Student: The target is an iron-containing alcohol dehydrogenase from Clostridium butyricum, possibly just one domain of it: MLQQVEIKKLSNHTKNLGKSIFIVASPNGIKRTQSVIEESFYDTEKKLVFEAFNGECSKKEIDRLRQNLRENVCDIVIGIGGGKIFDTVKAVAYYEGIPVVR

The starting binder is a nanobody: EVQLVESGGGLVQTGDSLRLSCAASGSISTNSLWAWFRQAPGKQRELVARVWTSDNIFYADFAKVRFTISRDTAKQTVYLQMSSLRPEDTAVYYCAVVHRKSLYWGQGTQVTVSS

Predicted structure:
Amino acid sequence: MLQQVEIKKLSNHTKNLGKSIFIVASPNGIKRTQSVIEESFYDTEKKLVFEAFNGECSKKEIDRLRQNLRENVCDIVIGIGGGKIFDTVKAVAYYEGIPVVR
Amino acid sequence: EVQLVESGGGLVQTGDSLRLSCAASGSISTNSLWAWFRQAPGKQRELVARVWTSDNIFYADFAKVRFTISRDTAKQTVYLQMSSLRPEDTAVYYCAVVHRKSLYWGQGTQVTVSS
Repeated sequence: MLQQVEIKKLSNHTKNLGKSIFIVASPNGIKRTQSVIEESFYDTEKKLVFEAFNGECSKKEIDRLRQNLRENVCDIVIGIGGGKIFDTVKAVAYYEGIPVVR
Repeated sequence: EVQLVESGGGLVQTGDSLRLSCAASGSISTNSLWAWFRQAPGKQRELVARVWTSDNIFYADFAKVRFTISRDTAKQTVYLQMSSLRPEDTAVYYCAVVHRKSLYWGQGTQVTVSS
């Protein structure tokens, strides 16, 4: 599974991009991937915050995610899943001036 | 384990400058991410600025022109230089740090800007 291989290497892909990571996925996507992602970062000193995507790439959802990201002091965003999630996190990253990783 | 102490707040006049400081009392990684937040009466706490490296600095729109965040790694201290202060900048200002995998908060310092 391509996503699982990329997920296992997430710590390598984010090494110099930021310190505090905001991870957006569907509720089922979080369930499926959280343990693998946490394992990928186990030996790192990076903070992880998981946030469920509401299913809509909308201004309201983008604003909600931006506020949550700011309150958790995150400086990277990772989107896991399909095109709606990626489009949403690209917008969040653009407005926040931070890297985005898929 | 980590305690953050803000200082430098106070009562000032419109147009004045202030420099806020926040020092960690415990050992902090030099690779830590620091932030300033503020909370005005009756409002939600909002991000002012954050800094990790010289290439990873962010300012909220209201702060971009008038405020500067900086850090002194040797002193484990972050600063917020505020200039051209306005009454709407009146708030409790909070320091925060992401150290290792955790986020720590200070107790806050009051800034009051009179007209």

Where do they meet?

Tutor: The site includes the target's helical residues Arg70, Glu71, Asn72 and Glu96, strand residues Ser20 and Lys47, and loop residues Lys19, Glu45, Val73 and Asp75. The nanobody uses its three CDR loops and some framework. Numbering runs sequentially along each chain, without an antibody scheme. Every structure and binding outcome here is computed, with nothing measured.

Student: What happens if the binder's leucine 33 goes to arginine and asparagine 56 to histidine?

Tutor: Leu33, in CDR1, rests against the target's Lys19, Val73 and Asp75, while Asn56, in CDR2, hydrogen-bonds to Asp75. Predicted affinity is far lower, and no reliable pose emerges. Burying a charge beside Val73 could be costly, though either swap may be responsible.

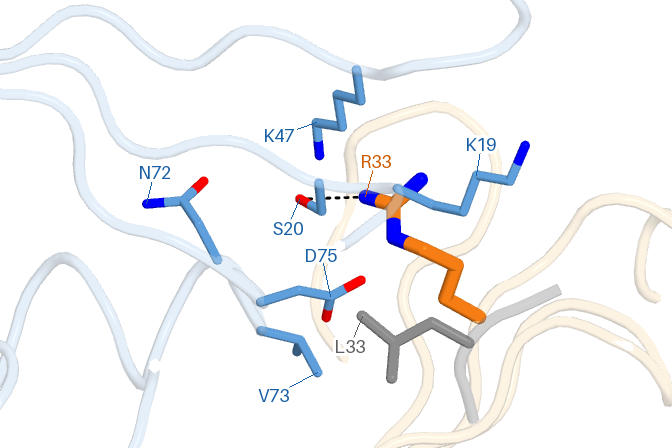
Leucine 33 to arginine near the target's Lys19, Val73 and Asp75, with the old side chain gray, the new one orange and target residues blue. Each close-up shows one of several predicted models, with close polar atoms joined by dashes; some don't hold up in repeat predictions, and the text doesn't count them.

Student: How about leucine 33 to asparagine with arginine 50 to isoleucine?

Tutor: Arg50, in CDR2, lies against the target's Asp75, as Leu33 does. The pair gives a large predicted loss. Asn33 hydrogen-bonds to Asp75 and the Val73 backbone, and Ile50 touches Val73, but the binder's Trp52 and Val98 lose their packing on Lys19. The new bonds may not repay the lost packing and positive charge.

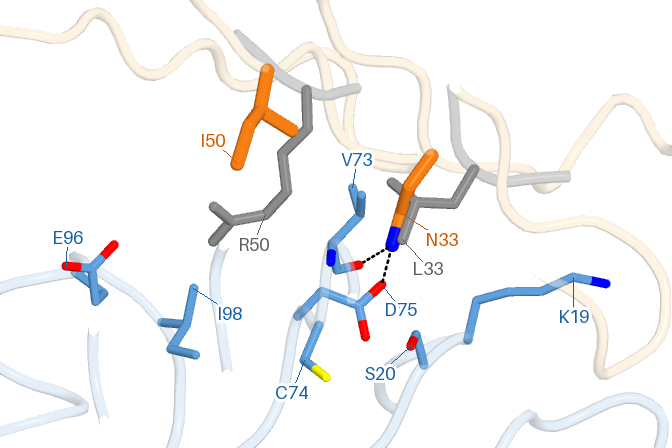
Leucine 33 to asparagine and arginine 50 to isoleucine, near the target's Val73 and Asp75.

Student: And arginine 50 to tyrosine with leucine 103 to tryptophan?

Tutor: Arg50 meets Asp75, and Leu103, in CDR3, nestles against the target's Lys47, Asn72 and Val73. Predicted affinity falls sharply, with no trustworthy pose. Perhaps the rings fit poorly where more flexible side chains sit.

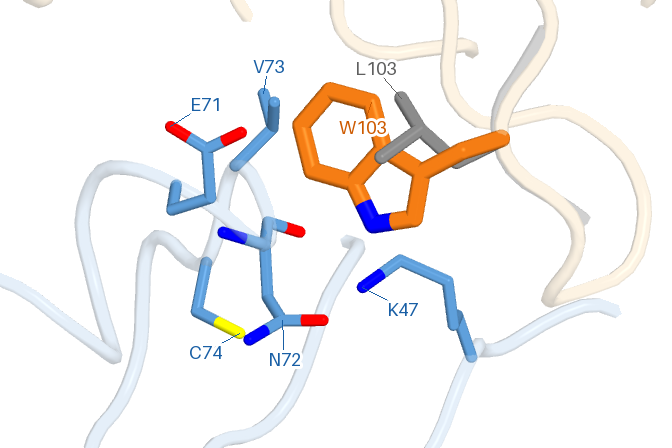
Leucine 103 to tryptophan, laid onto the earlier design's pose, near the target's Lys47, Asn72 and Val73.

Student: What about valine 98 to asparagine and lysine 101 to tyrosine?

Tutor: Both are in CDR3. Val98 sits among the target's Lys19, Ser20, Lys47 and Val73. Lys101 lies along Glu45 and hydrogen-bonds to the backbone of Phe41 and Tyr42. The predicted loss is large and the binder's placement uncertain. Plausibly, asparagine suits valine's niche poorly, or tyrosine cannot replace lysine's bonds.

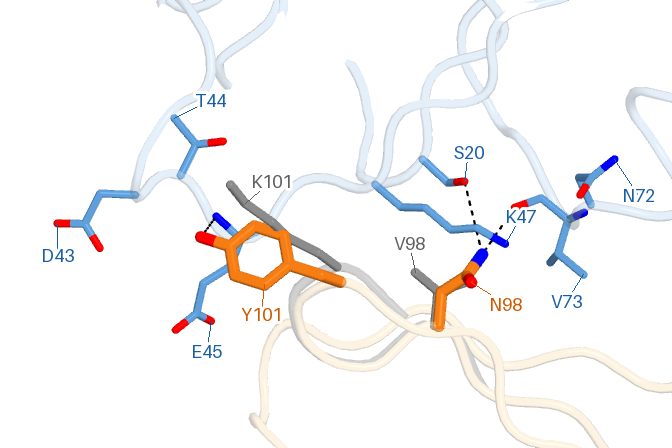
Valine 98 to asparagine and lysine 101 to tyrosine, near the target's Ser20, Glu45 and Val73.

Student: Suppose leucine 33 goes to methionine and alanine 35 to tyrosine?

Tutor: Leu33 covers the target's Val73, which Ala35, also in CDR1, only grazes. Predicted affinity is much lower, without a dependable pose. Methionine is a mild change, so crowding by tyrosine is a reasonable suspicion, but neither swap appears alone.

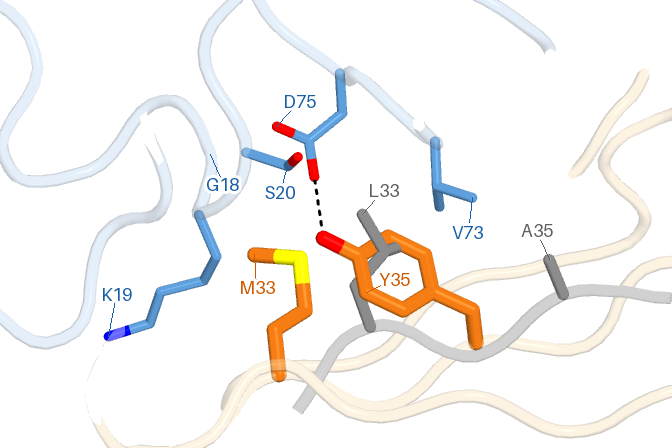
Leucine 33 to methionine and alanine 35 to tyrosine, near the target's Val73 and Asp75.

Student: What do arginine 50 to tryptophan and valine 98 to lysine do?

Tutor: Arg50 touches the target's Asp75, and Val98 lies against Lys19, Ser20, Lys47 and Val73. There is a large predicted loss and no convincing pose. Lys98 would bring positive charge between target lysines, while Trp50 removes it near an acid. Either could hurt.

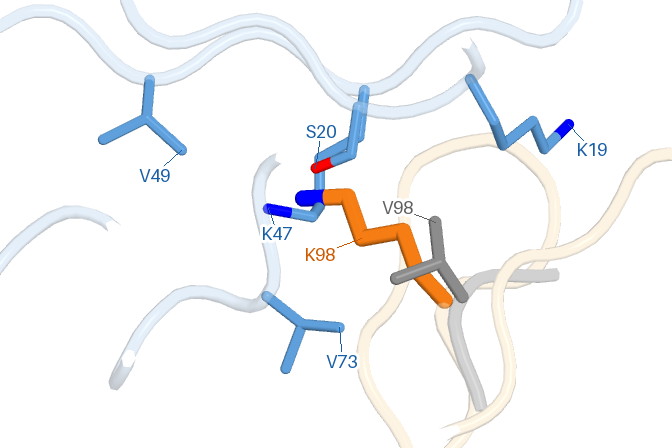
Valine 98 to lysine, laid onto the earlier design's pose, near the target's Lys19 and Lys47.

Student: And asparagine 31 to aspartate with serine 54 to alanine?

Tutor: Asn31, in CDR1, brushes the target's Lys19, and Ser54, in CDR2, has no stable contact. Predicted affinity is higher, so this becomes the best design so far and both swaps carry forward. Asp31 forms a salt bridge with Lys19, while Ala54 stays clear. That charge pairing is the likely reason, although the swaps come together.

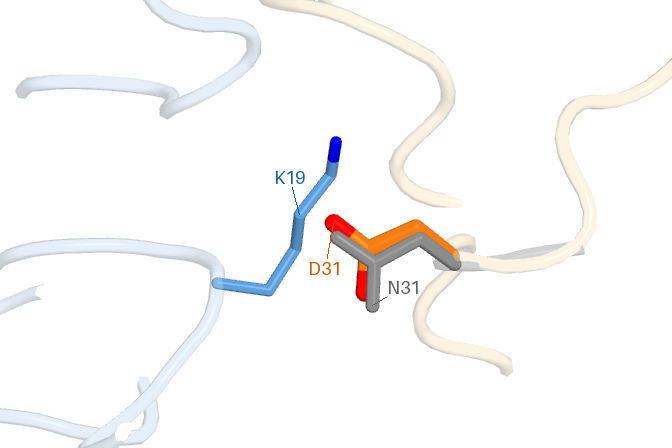
Asparagine 31 to aspartate beside the target's Lys19.

Student: From there, what about arginine 100 to tyrosine and leucine 103 to tyrosine?

Tutor: Arg100, in CDR3, forms a salt bridge with the target's Glu45 and a backbone hydrogen bond to Lys19. Leu103 touches Lys47, Asn72 and Val73. The result is a large predicted loss. Tyr103 keeps those neighbors and hydrogen-bonds to Asn72, but Tyr100 merely rests on Glu45, which now lies near the binder's like-charged Asp31. In the framework, Arg45 loses its salt bridge to the target's Glu71, and Phe37 comes away from Glu71 and Val73. Those losses probably outweigh the new bonds.

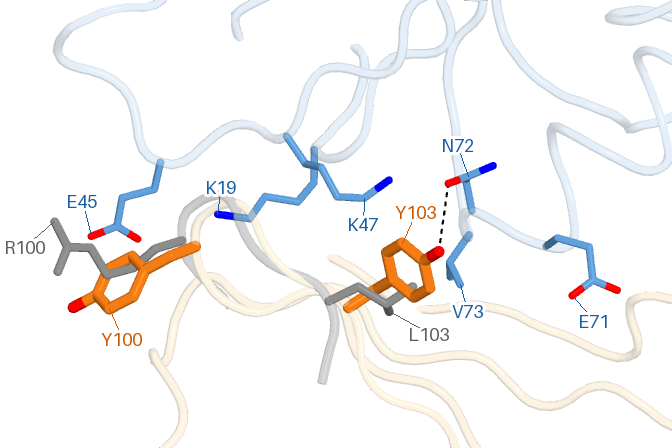
Arginine 100 and leucine 103 to tyrosine, near the target's Glu45, Lys47 and Asn72.

Student: How do tryptophan 52 to asparagine and asparagine 56 to serine fare?

Tutor: Trp52, in CDR2, lies across the target's Asn16 through Lys19, and Asn56 hydrogen-bonds to Asp75. The pair brings a predicted gain and is kept in the best design so far. Asn52 only skims Asp75, and Ser56 makes no lasting contact. However, the binder's Arg50 leaves Asp75 for Glu96, forming a salt bridge and a hydrogen bond to its backbone. Asp31 now packs against Lys19, though Leu33 loses that contact and Lys101 its bond to Phe41. Smaller side chains may let the binder settle into better charge pairing.

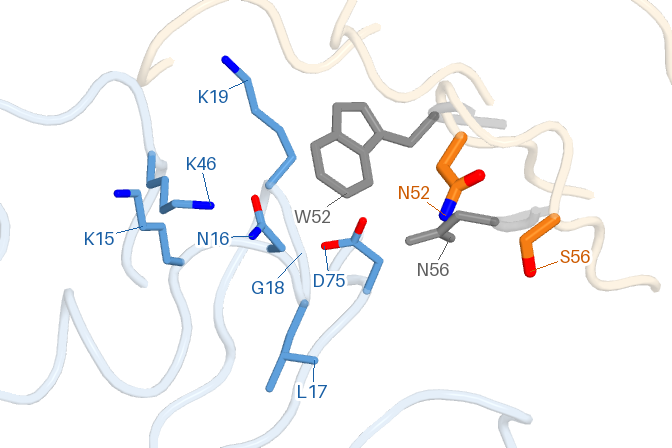
Tryptophan 52 to asparagine and asparagine 56 to serine, near the target's Asn16 through Lys19 and Asp75.

Student: What about lysine 101 to arginine and serine 102 to asparagine?

Tutor: Lys101 now hydrogen-bonds to the target's Tyr42 backbone and lies along Glu45 and Lys46. Ser102, also in CDR3, grazes Lys47. Predicted affinity is essentially unchanged, so the swaps are not kept. Asn102 still grazes Lys47, and Arg101 bonds to the backbone of both Tyr42 and Thr44. The binder's Val98 and Arg100 lose contacts with Lys19, perhaps canceling any benefit.

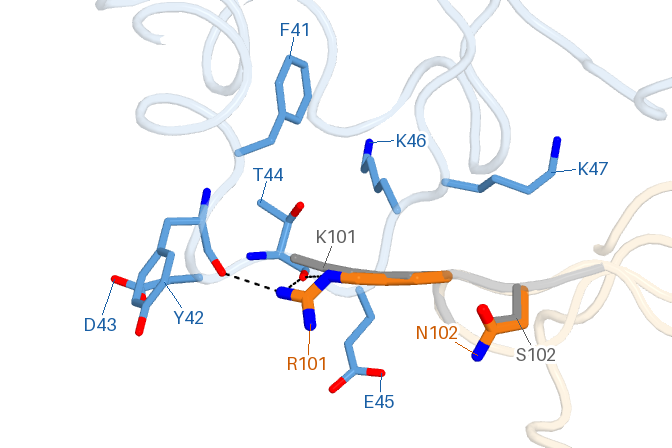
Lysine 101 to arginine and serine 102 to asparagine, near the target's Tyr42, Thr44 and Lys47.

Student: And phenylalanine 58 to asparagine with serine 102 to aspartate?

Tutor: Phe58, in CDR2, packs against the target's Arg70 and Glu96, while Ser102 just reaches Lys47. Predicted affinity is lower. Asp102 makes no salt bridge with Lys47. Asn58 hydrogen-bonds to the Glu96 backbone, but the ring's packing disappears, as do the binder's Arg50 bonds to Glu96. That looks like a poor trade.

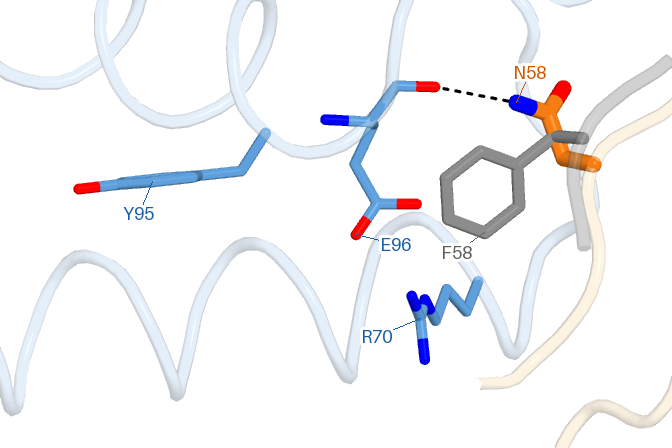
Phenylalanine 58 to asparagine, near the target's Arg70 and Glu96.

Student: What if arginine 50 and valine 98 both go to histidine?

Tutor: Arg50 pairs with the target's Glu96, and Val98 is tucked among Lys19, Ser20, Lys47 and Val73. A large predicted loss follows, with the pose unresolved. Histidine is shorter than arginine and mostly neutral, yet bulkier and more polar than valine, so it may suit neither spot.

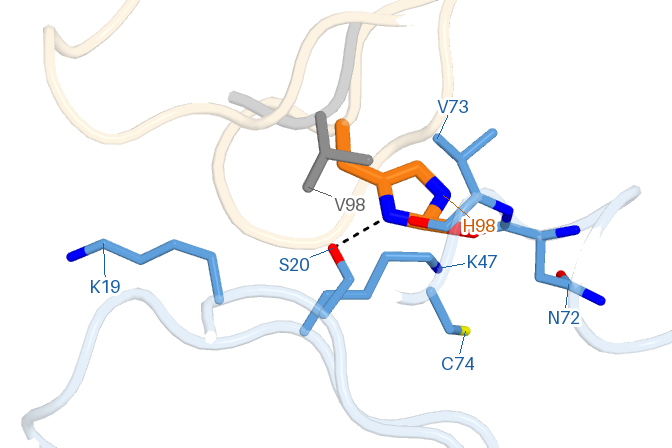
Valine 98 to histidine, near the target's Lys19, Ser20, Lys47 and Val73.

Student: How about serine 29 to glycine and leucine 33 to glutamate?

Tutor: Ser29, in CDR1, lightly touches the target's Lys19, and Leu33 rests on Val73 and Asp75. This candidate has far lower predicted affinity and no reliable pose. Glutamate would replace nonpolar packing with negative charge beside Asp75, and glycine might loosen the loop.

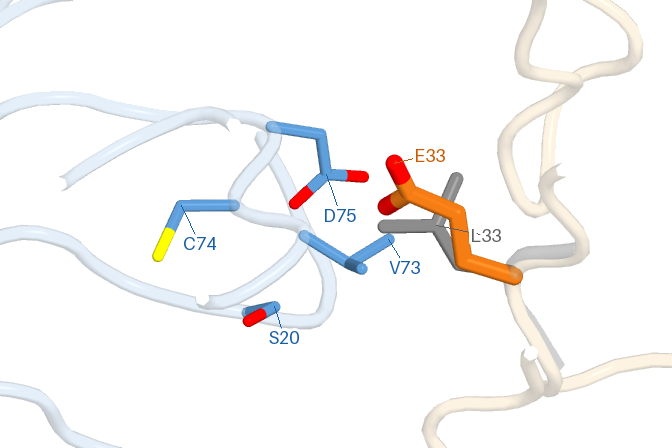
Leucine 33 to glutamate, laid onto the earlier design's pose, near the target's Val73 and Asp75.

Student: And phenylalanine 58 to tyrosine with arginine 100 to tyrosine?

Tutor: Phe58 meets the target's Arg70 and Glu96, and Arg100 engages Glu45 and Lys19. The outcome is a predicted loss. Tyr58 keeps the packing and adds a hydrogen bond to Arg70. Tyr100 retains the backbone bond to Lys19 but gives up the salt bridge, and the binder's Asp31 again sits near Glu45. Poorer charge matching seems the likelier cause.

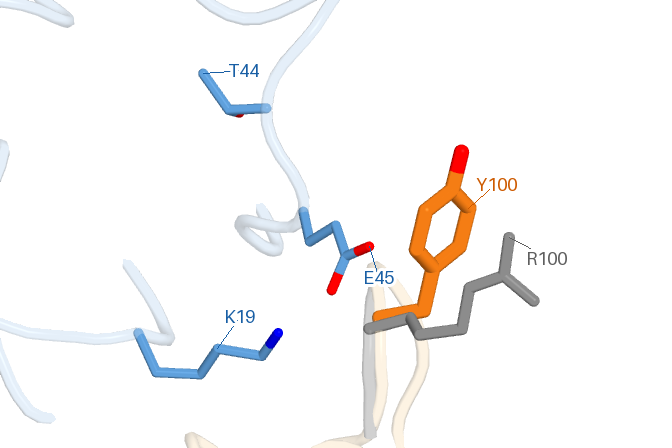
Arginine 100 to tyrosine, near the target's Lys19 and Glu45.

Student: What about leucine 33 to tyrosine and lysine 101 to serine?

Tutor: Leu33 touches the target's Val73 and Asp75, while Lys101 reaches Tyr42, Glu45 and Lys46. Predicted affinity drops steeply. Tyr33 keeps leucine's partners and adds a hydrogen bond to the Cys74 backbone, so its contacts don't explain the drop. Ser101 hardly reaches the target, and the binder's Arg100 loses its bond to Lys19, suggesting that CDR3 is less well anchored.

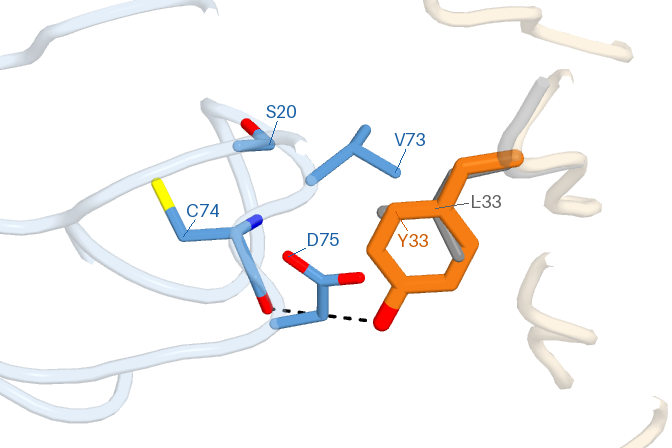
Leucine 33 to tyrosine, near the target's Val73, Cys74 and Asp75.

Student: And phenylalanine 58 to threonine with arginine 100 to tryptophan?

Tutor: Phe58 lies on the target's Arg70 and Glu96, and Arg100 bonds to Glu45 and Lys19. Here predicted affinity is lower. Thr58 hydrogen-bonds to the Glu96 backbone but misses Arg70. Trp100 touches Glu45 without either of arginine's bonds, and the binder's Asp31 is again near that acid. Lost packing and lost charge pairing may both contribute.

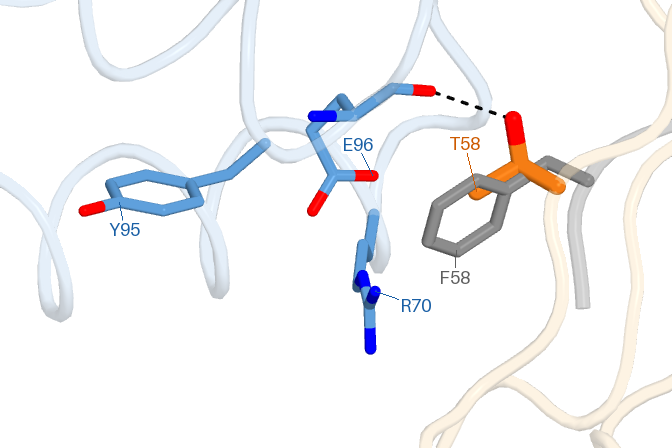
Phenylalanine 58 to threonine, near the target's Arg70 and Glu96.

Student: Which design comes out best overall?

Tutor: The one carrying Asp31, Asn52, Ala54 and Ser56. It has higher predicted affinity than the start and a confidently modelled interface: EVQLVESGGGLVQTGDSLRLSCAASGSISTDSLWAWFRQAPGKQRELVARVNTADSIFYADFAKVRFTISRDTAKQTVYLQMSSLRPEDTAVYYCAVVHRKSLYWGQGTQVTVSS

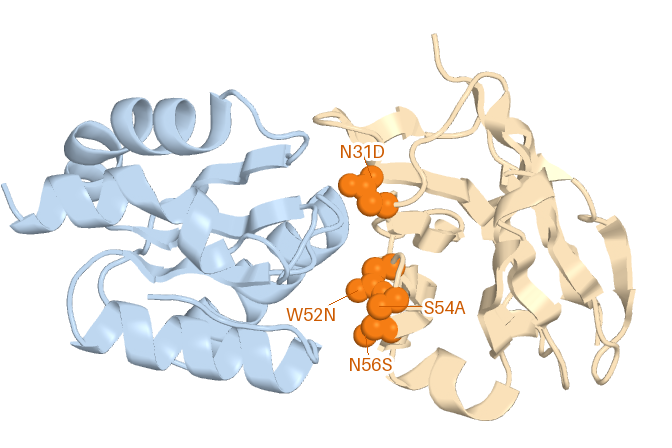
The final complex, with the target pale blue, the binder pale orange and the side chains that differ from the start as orange spheres.

Student: So what does this target want from a binder?

Tutor: The predictions favor a nonpolar center ringed by matched charges. The binder's Leu33, Ala35, Phe37, Val98 and Leu103 gather around the target's Val73, while Leu47 and Phe58 cover Arg70. Around them, binder Asp31 pairs with target Lys19, Arg45 with Glu71, Arg50 with Glu96, and Arg100 with Glu45. Position 101 appears to want a long, positive side chain that reaches the target's backbone at Tyr42, and smaller polar residues suit 52 and 56 together.

They disfavor charged, polar or bulkier replacements at 33 and 98, added bulk at 35 and 103, losing the ring at 58, and giving up arginine at 50 or 100, even in candidates that gain hydrogen bonds. Because every swap comes paired with another, these preferences remain inferences.